A tyrosine on a helix, flanked by acidic side chains, marks this site on the CdiI immunity protein domain-containing protein from Moraxella. A 69-residue minibinder meets that helix with its own helix 3, while its helix 2 reaches a neighbouring target loop. All structures and binding changes here are computed, not measured.

Target: MKKISRNHLEKLYDLETILSYLNPDIISDDVYDKLVHLSFDDYDRIIDIAYANHFESLDDINKNAFKKIINQSLNELSDEDIDYIFQSTTYFPMENSENHQFVKNLLLTIKDRFDWI

Starting binder: SEEYEAFVERIFEEIEELIKELGLEGNPKLQRFLARLKRRSPSQDEETFELEAERKIEQFFFAYRFQNQ

Backbone model:
């Protein structure tokens, strides 16, 4: 297993904070049942089910923190970094895409939908 | 190492106290989440374990609260 610096691990855990909304060990059975019927490329529906109500209720401090995490993940993490996260934690199952591609597309769709620059 | 294992035990004791204060001691999803965290491979060192544990618990509570209630 590759040795990882403290600062790099913190960035991976930051991304995991966003992905935790798709973690079957955390999400409700109702949310899981809705997600399991979706294609991984149906990003808008995934966001409606798992993210939208939470993001709409965030205060400014937490909203800005999530914006920062999303931008950090897109700009600073490699495909291999993103794929590494899936080795230790199971998230909503992929159907037809690489884990890193799913994550990048999800994050970009969140940014576009909520106008998070 | 014996020192690392004692440190890990102390961290889990602190987590258990927090869970008790929050009234979530009997929550089945939280108990499964903790069991998996306890069974994970050893971290690089004590500092890395503490970071991982803290962040995993934060992840649980941020997501759990909005998706289960």
């Amino acid at each position: 297993m590759k040795k990882i610096s403290r600062n790099h691990l913190e960035k991976l855990y930051d991304l995991e904070t966003i992905l935790s909304y798709l973690n079957p060990d955390i999400i409700s059975d109702d949310v899981y049942d809705k997600l399991v019927h979706l294609s991984f490329d149906d990003y808008d529906r995934i966001i409606d089910i798992a993210y939208a109500n939470h993001f709409e209720s965030l205060d400014d401090i937490n909203k800005n923190a999530f914006k920062k995490i999303i931008n950090q993940s897109l700009n600073e993490l490699s495909d291999e970094d993103i794929d590494y996260i899936f080795q230790s934690t199971t998230y909503f199952p992929m159907e037809n895409s690489e884990n890193h591609q799913f994550v990048k597309n999800l994050l970009l769709t969140i940014k576009d939908r909520f106008d998070w620059i | 190492s014996e020192e690392y294992e004692a440190f890990v035990e102390r961290i889990f004791e602190e987590i258990e106290e927090l869970i008790k204060e929050l009234g979530l001691e009997g929550n089945p999803k939280l108990q499964r989440f903790l069991a998996r965290l306890k069974r994970r491979s050893p971290s690089q060192d004590e500092e890395t374990f503490e970071l991982e544990a803290e962040r995993k618990i934060e992840q649980f509570f941020f997501a759990y609260r909005f998706q289960n209630q």

Each design is compared with its parent, the best binder so far.

## Design 1

In what direction, if any, would L51I, Q59N, A63L and F66A move binding?

Result: Predicted binding stays about level, and the parent remains. Along helix 3, Ile51 trades target Glu10 and Tyr13 for Leu9, and Asn59 hydrogen-bonds to target Thr17 instead of the Tyr13 backbone. Leu63 and Ala66 keep their predecessors' partners.

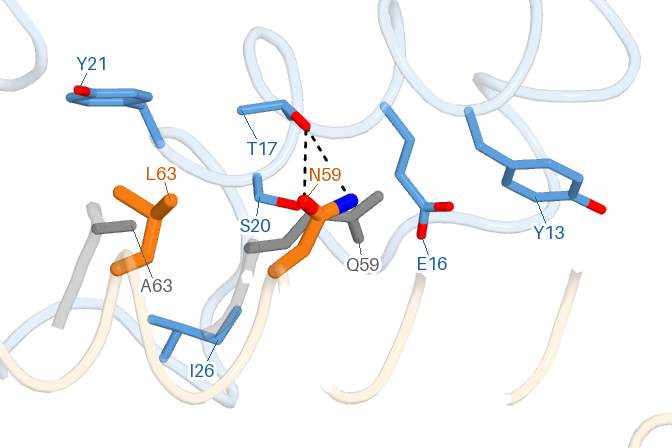
Q59N and A63L, old side chains gray and new ones orange, with target Tyr13, Thr17, Ser20 and Tyr21 in blue. Here and below, any dashes link polar atoms that lie close in one sampled model; the description keeps to bonds found in a majority of the models.

## Design 2

Would E47L disrupt binding?

Result: Yes, predicted binding weakens. The binder's Glu47, in helix 3, forms a salt bridge with target Arg6. Leucine cannot pair with that charge, which probably explains the loss, though the variant has no reliable modelled placement.

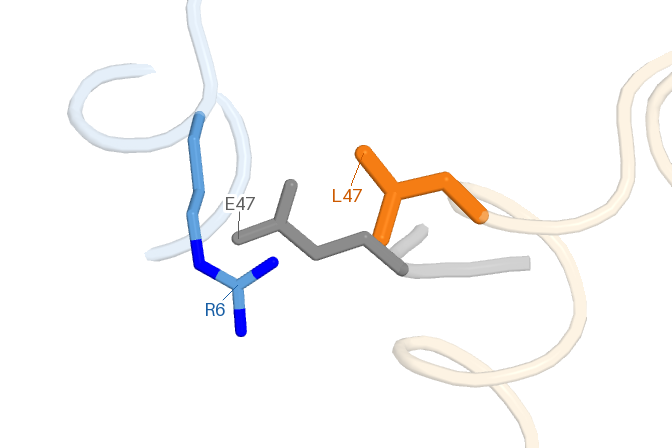
E47L beside target Arg6.

## Design 3

What is the effect of R36L, E47M, L51H and F66M?

Result: Negative, by prediction. The changes remove the binder's salt bridges from Arg36 to target Asp25 and from Glu47 to target Arg6. That is a plausible cause, but the new contacts are uncertain.

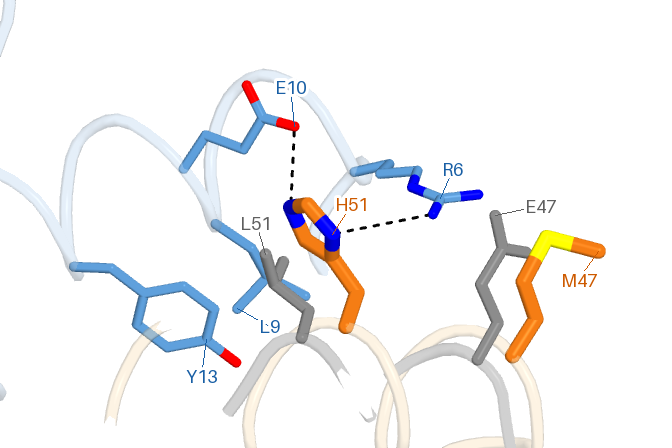
L51H and E47M near target Arg6, Glu10 and Tyr13.

## Design 4

Does F62L gain or lose affinity?

Result: It gains predicted affinity and becomes the parent. In helix 3, Phe62 only grazes target Tyr21, His54 and Asn62, and leucine sits just as lightly against Thr17 and Tyr21. The binder's Asn68 also loses a hydrogen bond, so the contacts do not explain the gain.

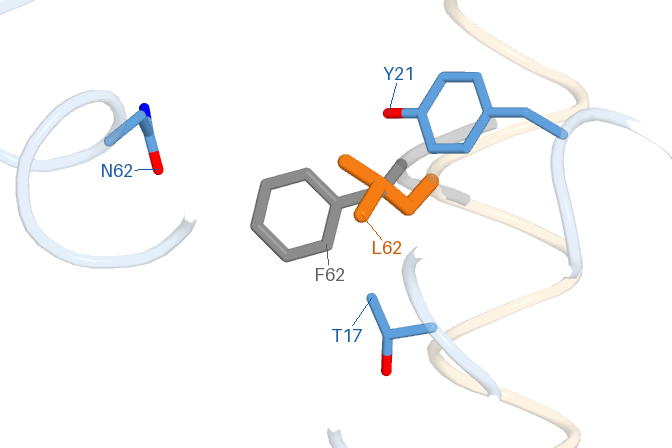
F62L with target Thr17, Tyr21 and Asn62.

## Design 5

Do F33I, R40T, L51W and N68T leave binding unchanged?

Result: No, predicted binding falls sharply, with no dependable bound structure. In the parent, Phe33 rests on target Ile26, and Leu51 on target Glu10 and Tyr13. Tryptophan may be too bulky there, though any of the changes could contribute.

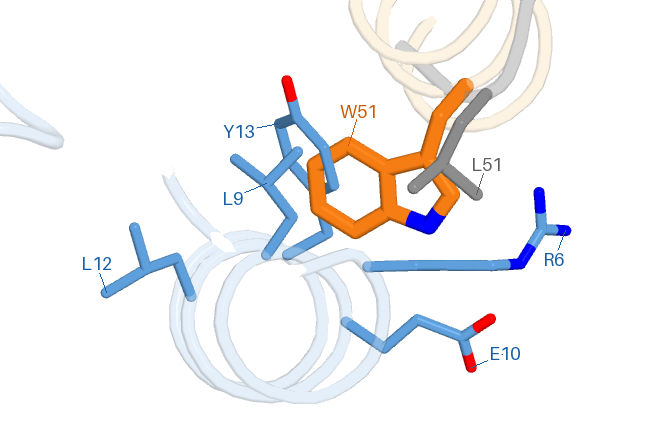
L51W laid onto the parent's pose, near target Leu9, Glu10 and Tyr13.

## Design 6

Are F33K, F60G, L62Q and Q67Y likely to strengthen binding?

Result: No, they are predicted to weaken it greatly. Both binder phenylalanines covering target Ile26 disappear, as does the glutamine bonding to the backbone of target Tyr21 and Ser28. The new arrangement is unclear, but lost packing and a helix-loosening glycine are reasonable suspects.

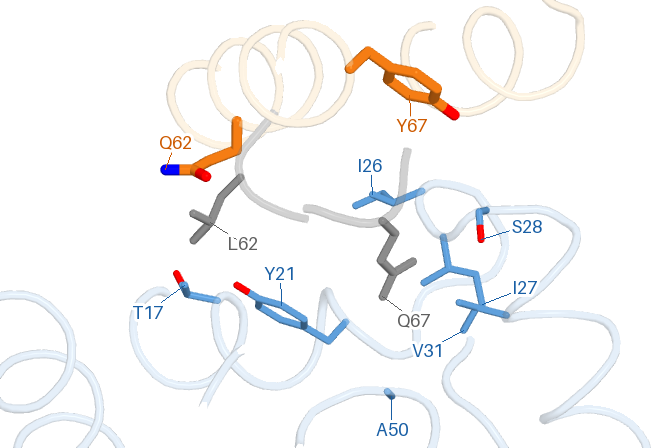
Q67Y and L62Q laid onto the parent's pose, near target Tyr21, Ser28 and Val31.

## Design 7

Which way, if any, would R36L, R40F, R55Y and F66W move binding?

Result: Steeply downward in the prediction, which cannot place the binder reliably. The parent's Arg36 and Arg55 pair with target Asp25 and Asp14, and uncharged replacements probably suit those acids poorly. Tryptophan also adds bulk beside target His54.

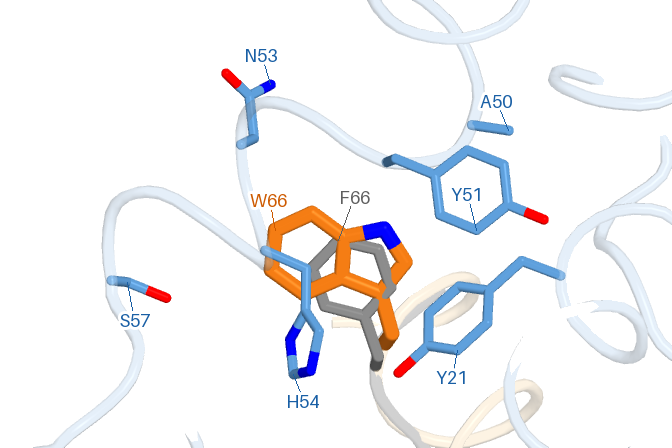
F66W near target Tyr21, Asn53 and His54.

## Design 8

Does the binder gain or lose affinity with L51I, Q59D, A63V and Q67E?

Result: It makes a large predicted gain, and all four changes carry forward. Val63 packs against target Ser20, Tyr21 and Ile26, apparently filling space that alanine leaves open. Glu67 hydrogen-bonds to target Ser28, and Ile51 exchanges target Glu10 for Arg6 while keeping Tyr13. Asp59 bonds to target Thr17, despite lying near the like charge of Glu16. No single change can take the credit.

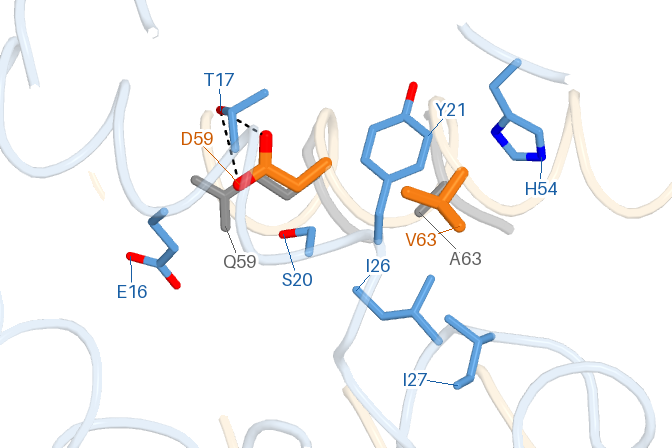
Q59D and A63V with target Glu16, Thr17, Ser20, Tyr21 and Ile26.

## Design 9

Would K56L, D59Y, F60H and E67R disrupt binding?

Result: Yes, severely, according to the prediction. The binder gives up Lys56's salt bridge to target Glu16, puts a more polar ring by target Ile26 and reverses its charge near target Ser28. Without a trustworthy structure, each remains only a possible cause.

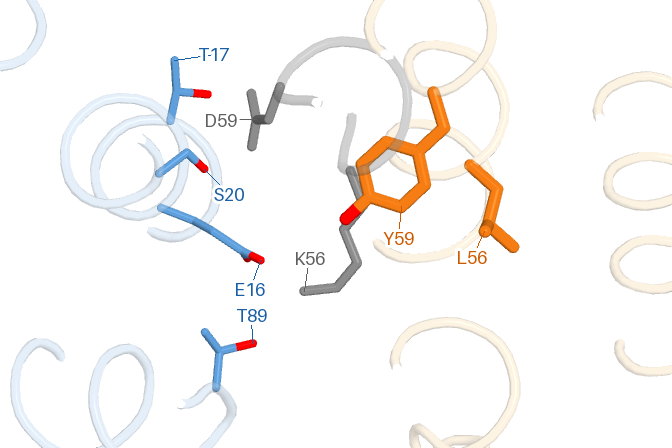
D59Y and K56L laid onto the parent's pose, near target Glu16, Thr17 and Thr89.

## Design 10

What is the effect of E52R, D59L, F66Y and E67Q?

Result: Strongly negative for predicted binding. Leucine cannot reproduce Asp59's hydrogen bond to target Thr17, and arginine reverses the charge lying against target Tyr13. Either may matter, but the variant's contacts are unresolved.

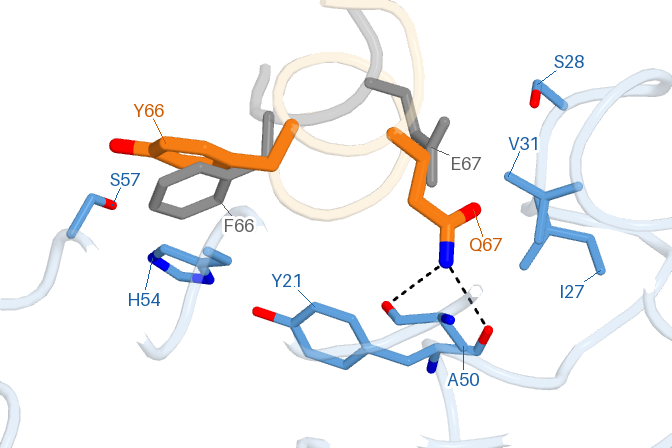
E67Q and F66Y near target Ser28, Val31 and His54.

## Design 11

Do R36G, E52S, R55E and E67D leave binding unchanged?

Result: No, computed binding drops far, and the placement is uncertain. The parent's Arg55 bridges target Glu10 and Asp14, so a glutamate there probably meets repulsion. Glycine at binder position 36 also forfeits the pairing with target Asp25.

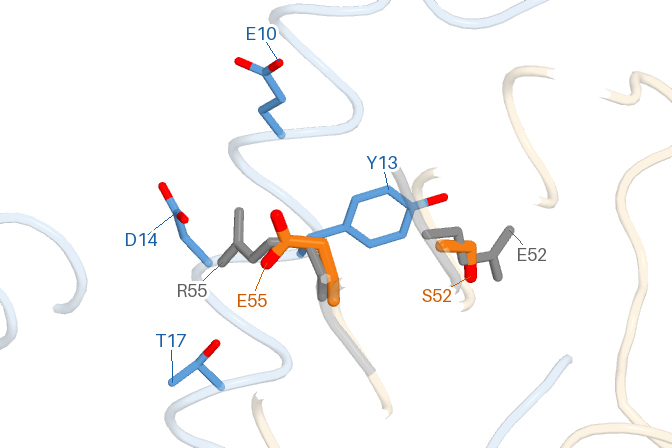
R55E and E52S with target Glu10, Tyr13 and Asp14.

## Design 12

Are R55N, D59N, F66L and E67L likely to strengthen binding?

Result: No, much weaker binding is expected. Asn55 still touches target Tyr13 but loses arginine's salt bridges and hydrogen bonds. Leu67 trades the bond to target Ser28 for packing on Tyr21, Ile27 and His54. Asn59 keeps its bond to target Thr17, while Leu66 makes only glancing contacts. The new packing seemingly cannot repay the lost polar interactions.

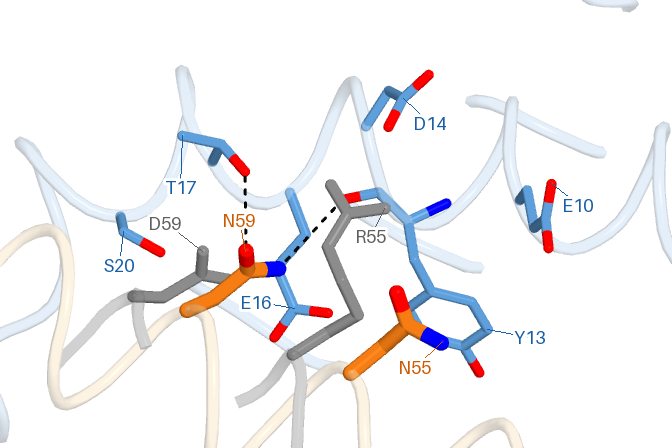
D59N and R55N near target Glu10, Tyr13, Asp14 and Thr17.

## Design 13

In what direction, if any, would Q44R, E47P, F60Y and E67V move binding?

Result: Far downward, by prediction. Proline removes the salt bridge to target Arg6 and may distort helix 3, while valine's side chain cannot hydrogen-bond to target Ser28. No clear bound structure emerges to check these ideas.

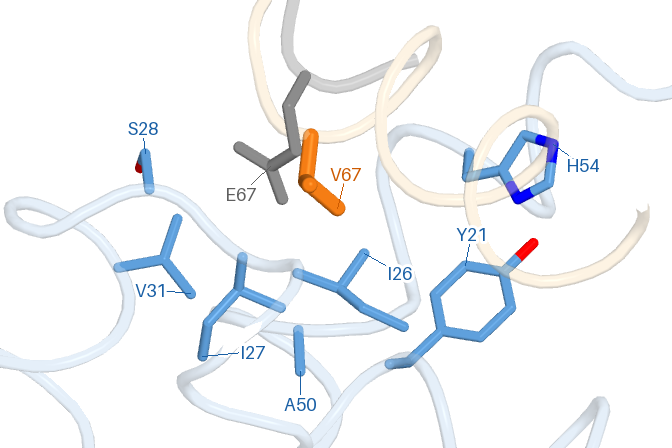
E67V near target Ile27, Ser28 and Val31.

## Design 14

Would R36H, R55Q, D59R and F66R disrupt binding?

Result: Yes, predicted binding suffers badly. Arginine leaves the positions facing target Asp25 and Asp14 and appears at those facing Thr17 and His54. The geometry is uncertain, but positive charge seems useful only in particular places.

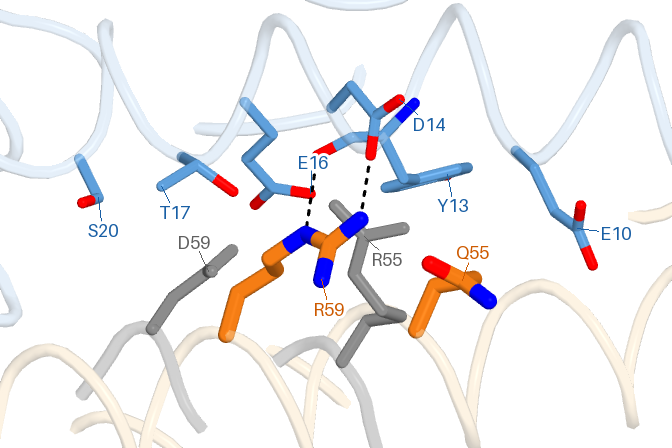
D59R and R55Q with target Asp14, Glu16 and Thr17.

## Design 15

What is the effect of I51M, D59S, Y64K and F66L?

Result: Strongly negative in the prediction. The parent's Ile51 lies against target Arg6 and Tyr13, Asp59 bonds to target Thr17, Tyr64 skims target Ile26, and Phe66 meets target His54. The replacements cannot be reliably placed, leaving the cause open.

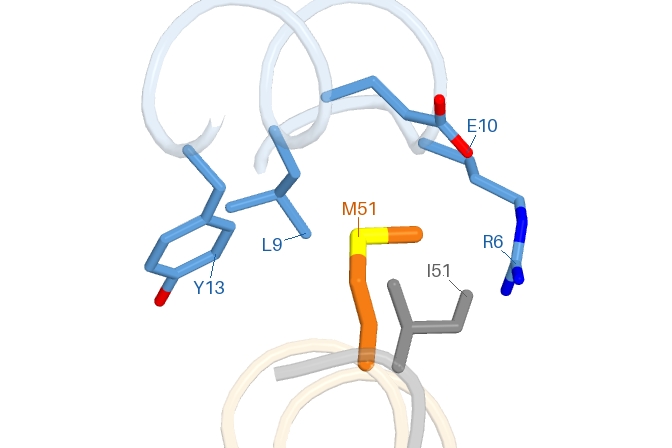
I51M near target Arg6, Leu9 and Tyr13.

## Design 16

Do L22N, E25D, E54R and F66A bring a gain or loss of affinity?

Result: A predicted gain, making this the parent. Binder positions 22 (helix 1), 25 (a loop) and 54 (helix 3) have no lasting target contact before or after, and Ala66 still touches target His54. Elsewhere, the binder's Lys29, Phe33 and Gln44 gain packing on target Ile27, Asp25 and Lys3, respectively. The benefit may come indirectly, from a small shift in how the binder sits.

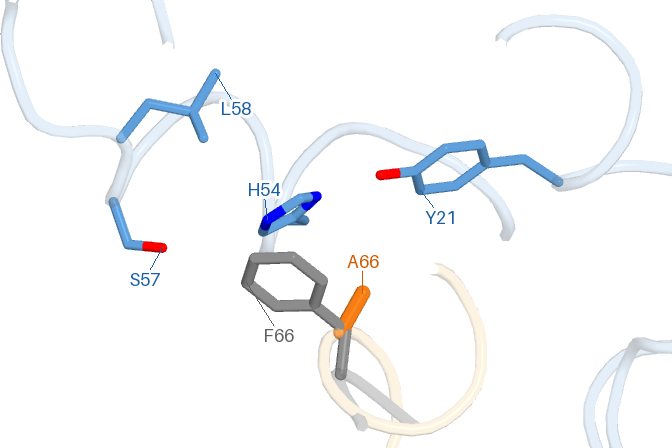
F66A beside target Tyr21 and His54.

## Design 17

Does R36K leave binding unchanged?

Result: Yes, predicted binding is about the same, and the parent keeps arginine. Lysine in helix 2 preserves both the packing and the salt bridge with target Asp25, suggesting that either long, positive side chain serves.

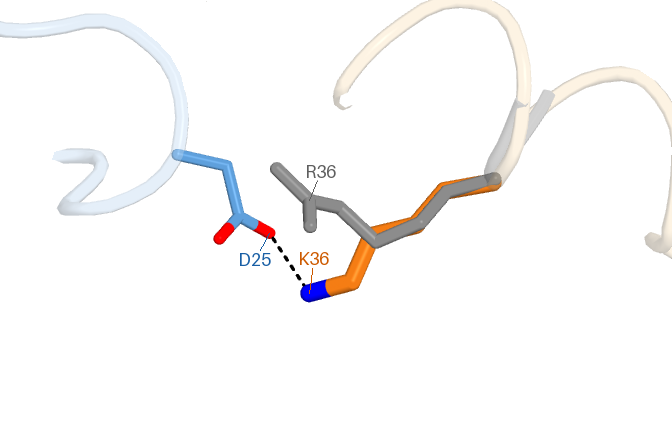
R36K beside target Asp25.

## What the target wants

The best binder is design 16, predicted to bind far better than the start. It carries L22N, E25D, L51I, E54R, Q59D, F62L, A63V, F66A and Q67E.

Final binder: SEEYEAFVERIFEEIEELIKENGLDGNPKLQRFLARLKRRSPSQDEETFEIEARRKIEDFFLVYRAENQ

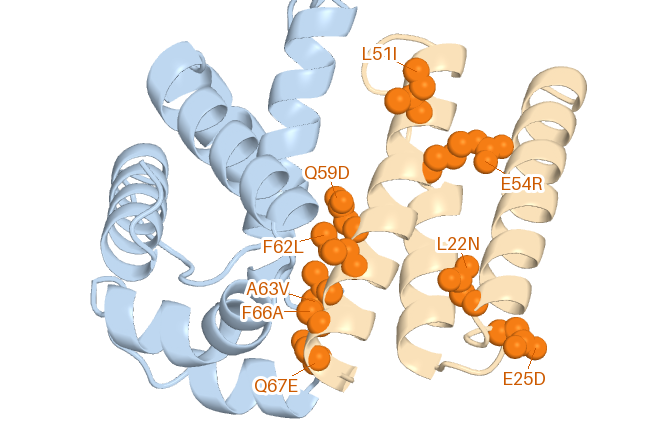
The final complex, with the target pale blue, the binder pale orange and side chains that differ from the start as orange spheres.

The predictions favor matched charges. Single changes support glutamate at binder position 47 for target Arg6, and arginine or lysine at 36 for target Asp25. Grouped changes point to Arg55, which lies on target Tyr13 and bridges Glu10 and Asp14. The binder's Lys29 and Lys56 add pairings with target Asp29 and Glu16.

For packing, they favor moderate aliphatic side chains at binder positions 51, 62 and 63, though only Leu62 is tested alone. Phe33 and Phe60 cover target Ile26, and alanine suffices at binder position 66. The hydrogen-bond acceptors Asp59 and Glu67 suit the hydroxyls of target Thr17 and Ser28.

They disfavor removing or reversing the paired charges, stripping the cover from target Ile26, and putting large rings at binder positions 51, 59 or 67. Most of these cautions come from combined changes, so the contribution of each remains an inference.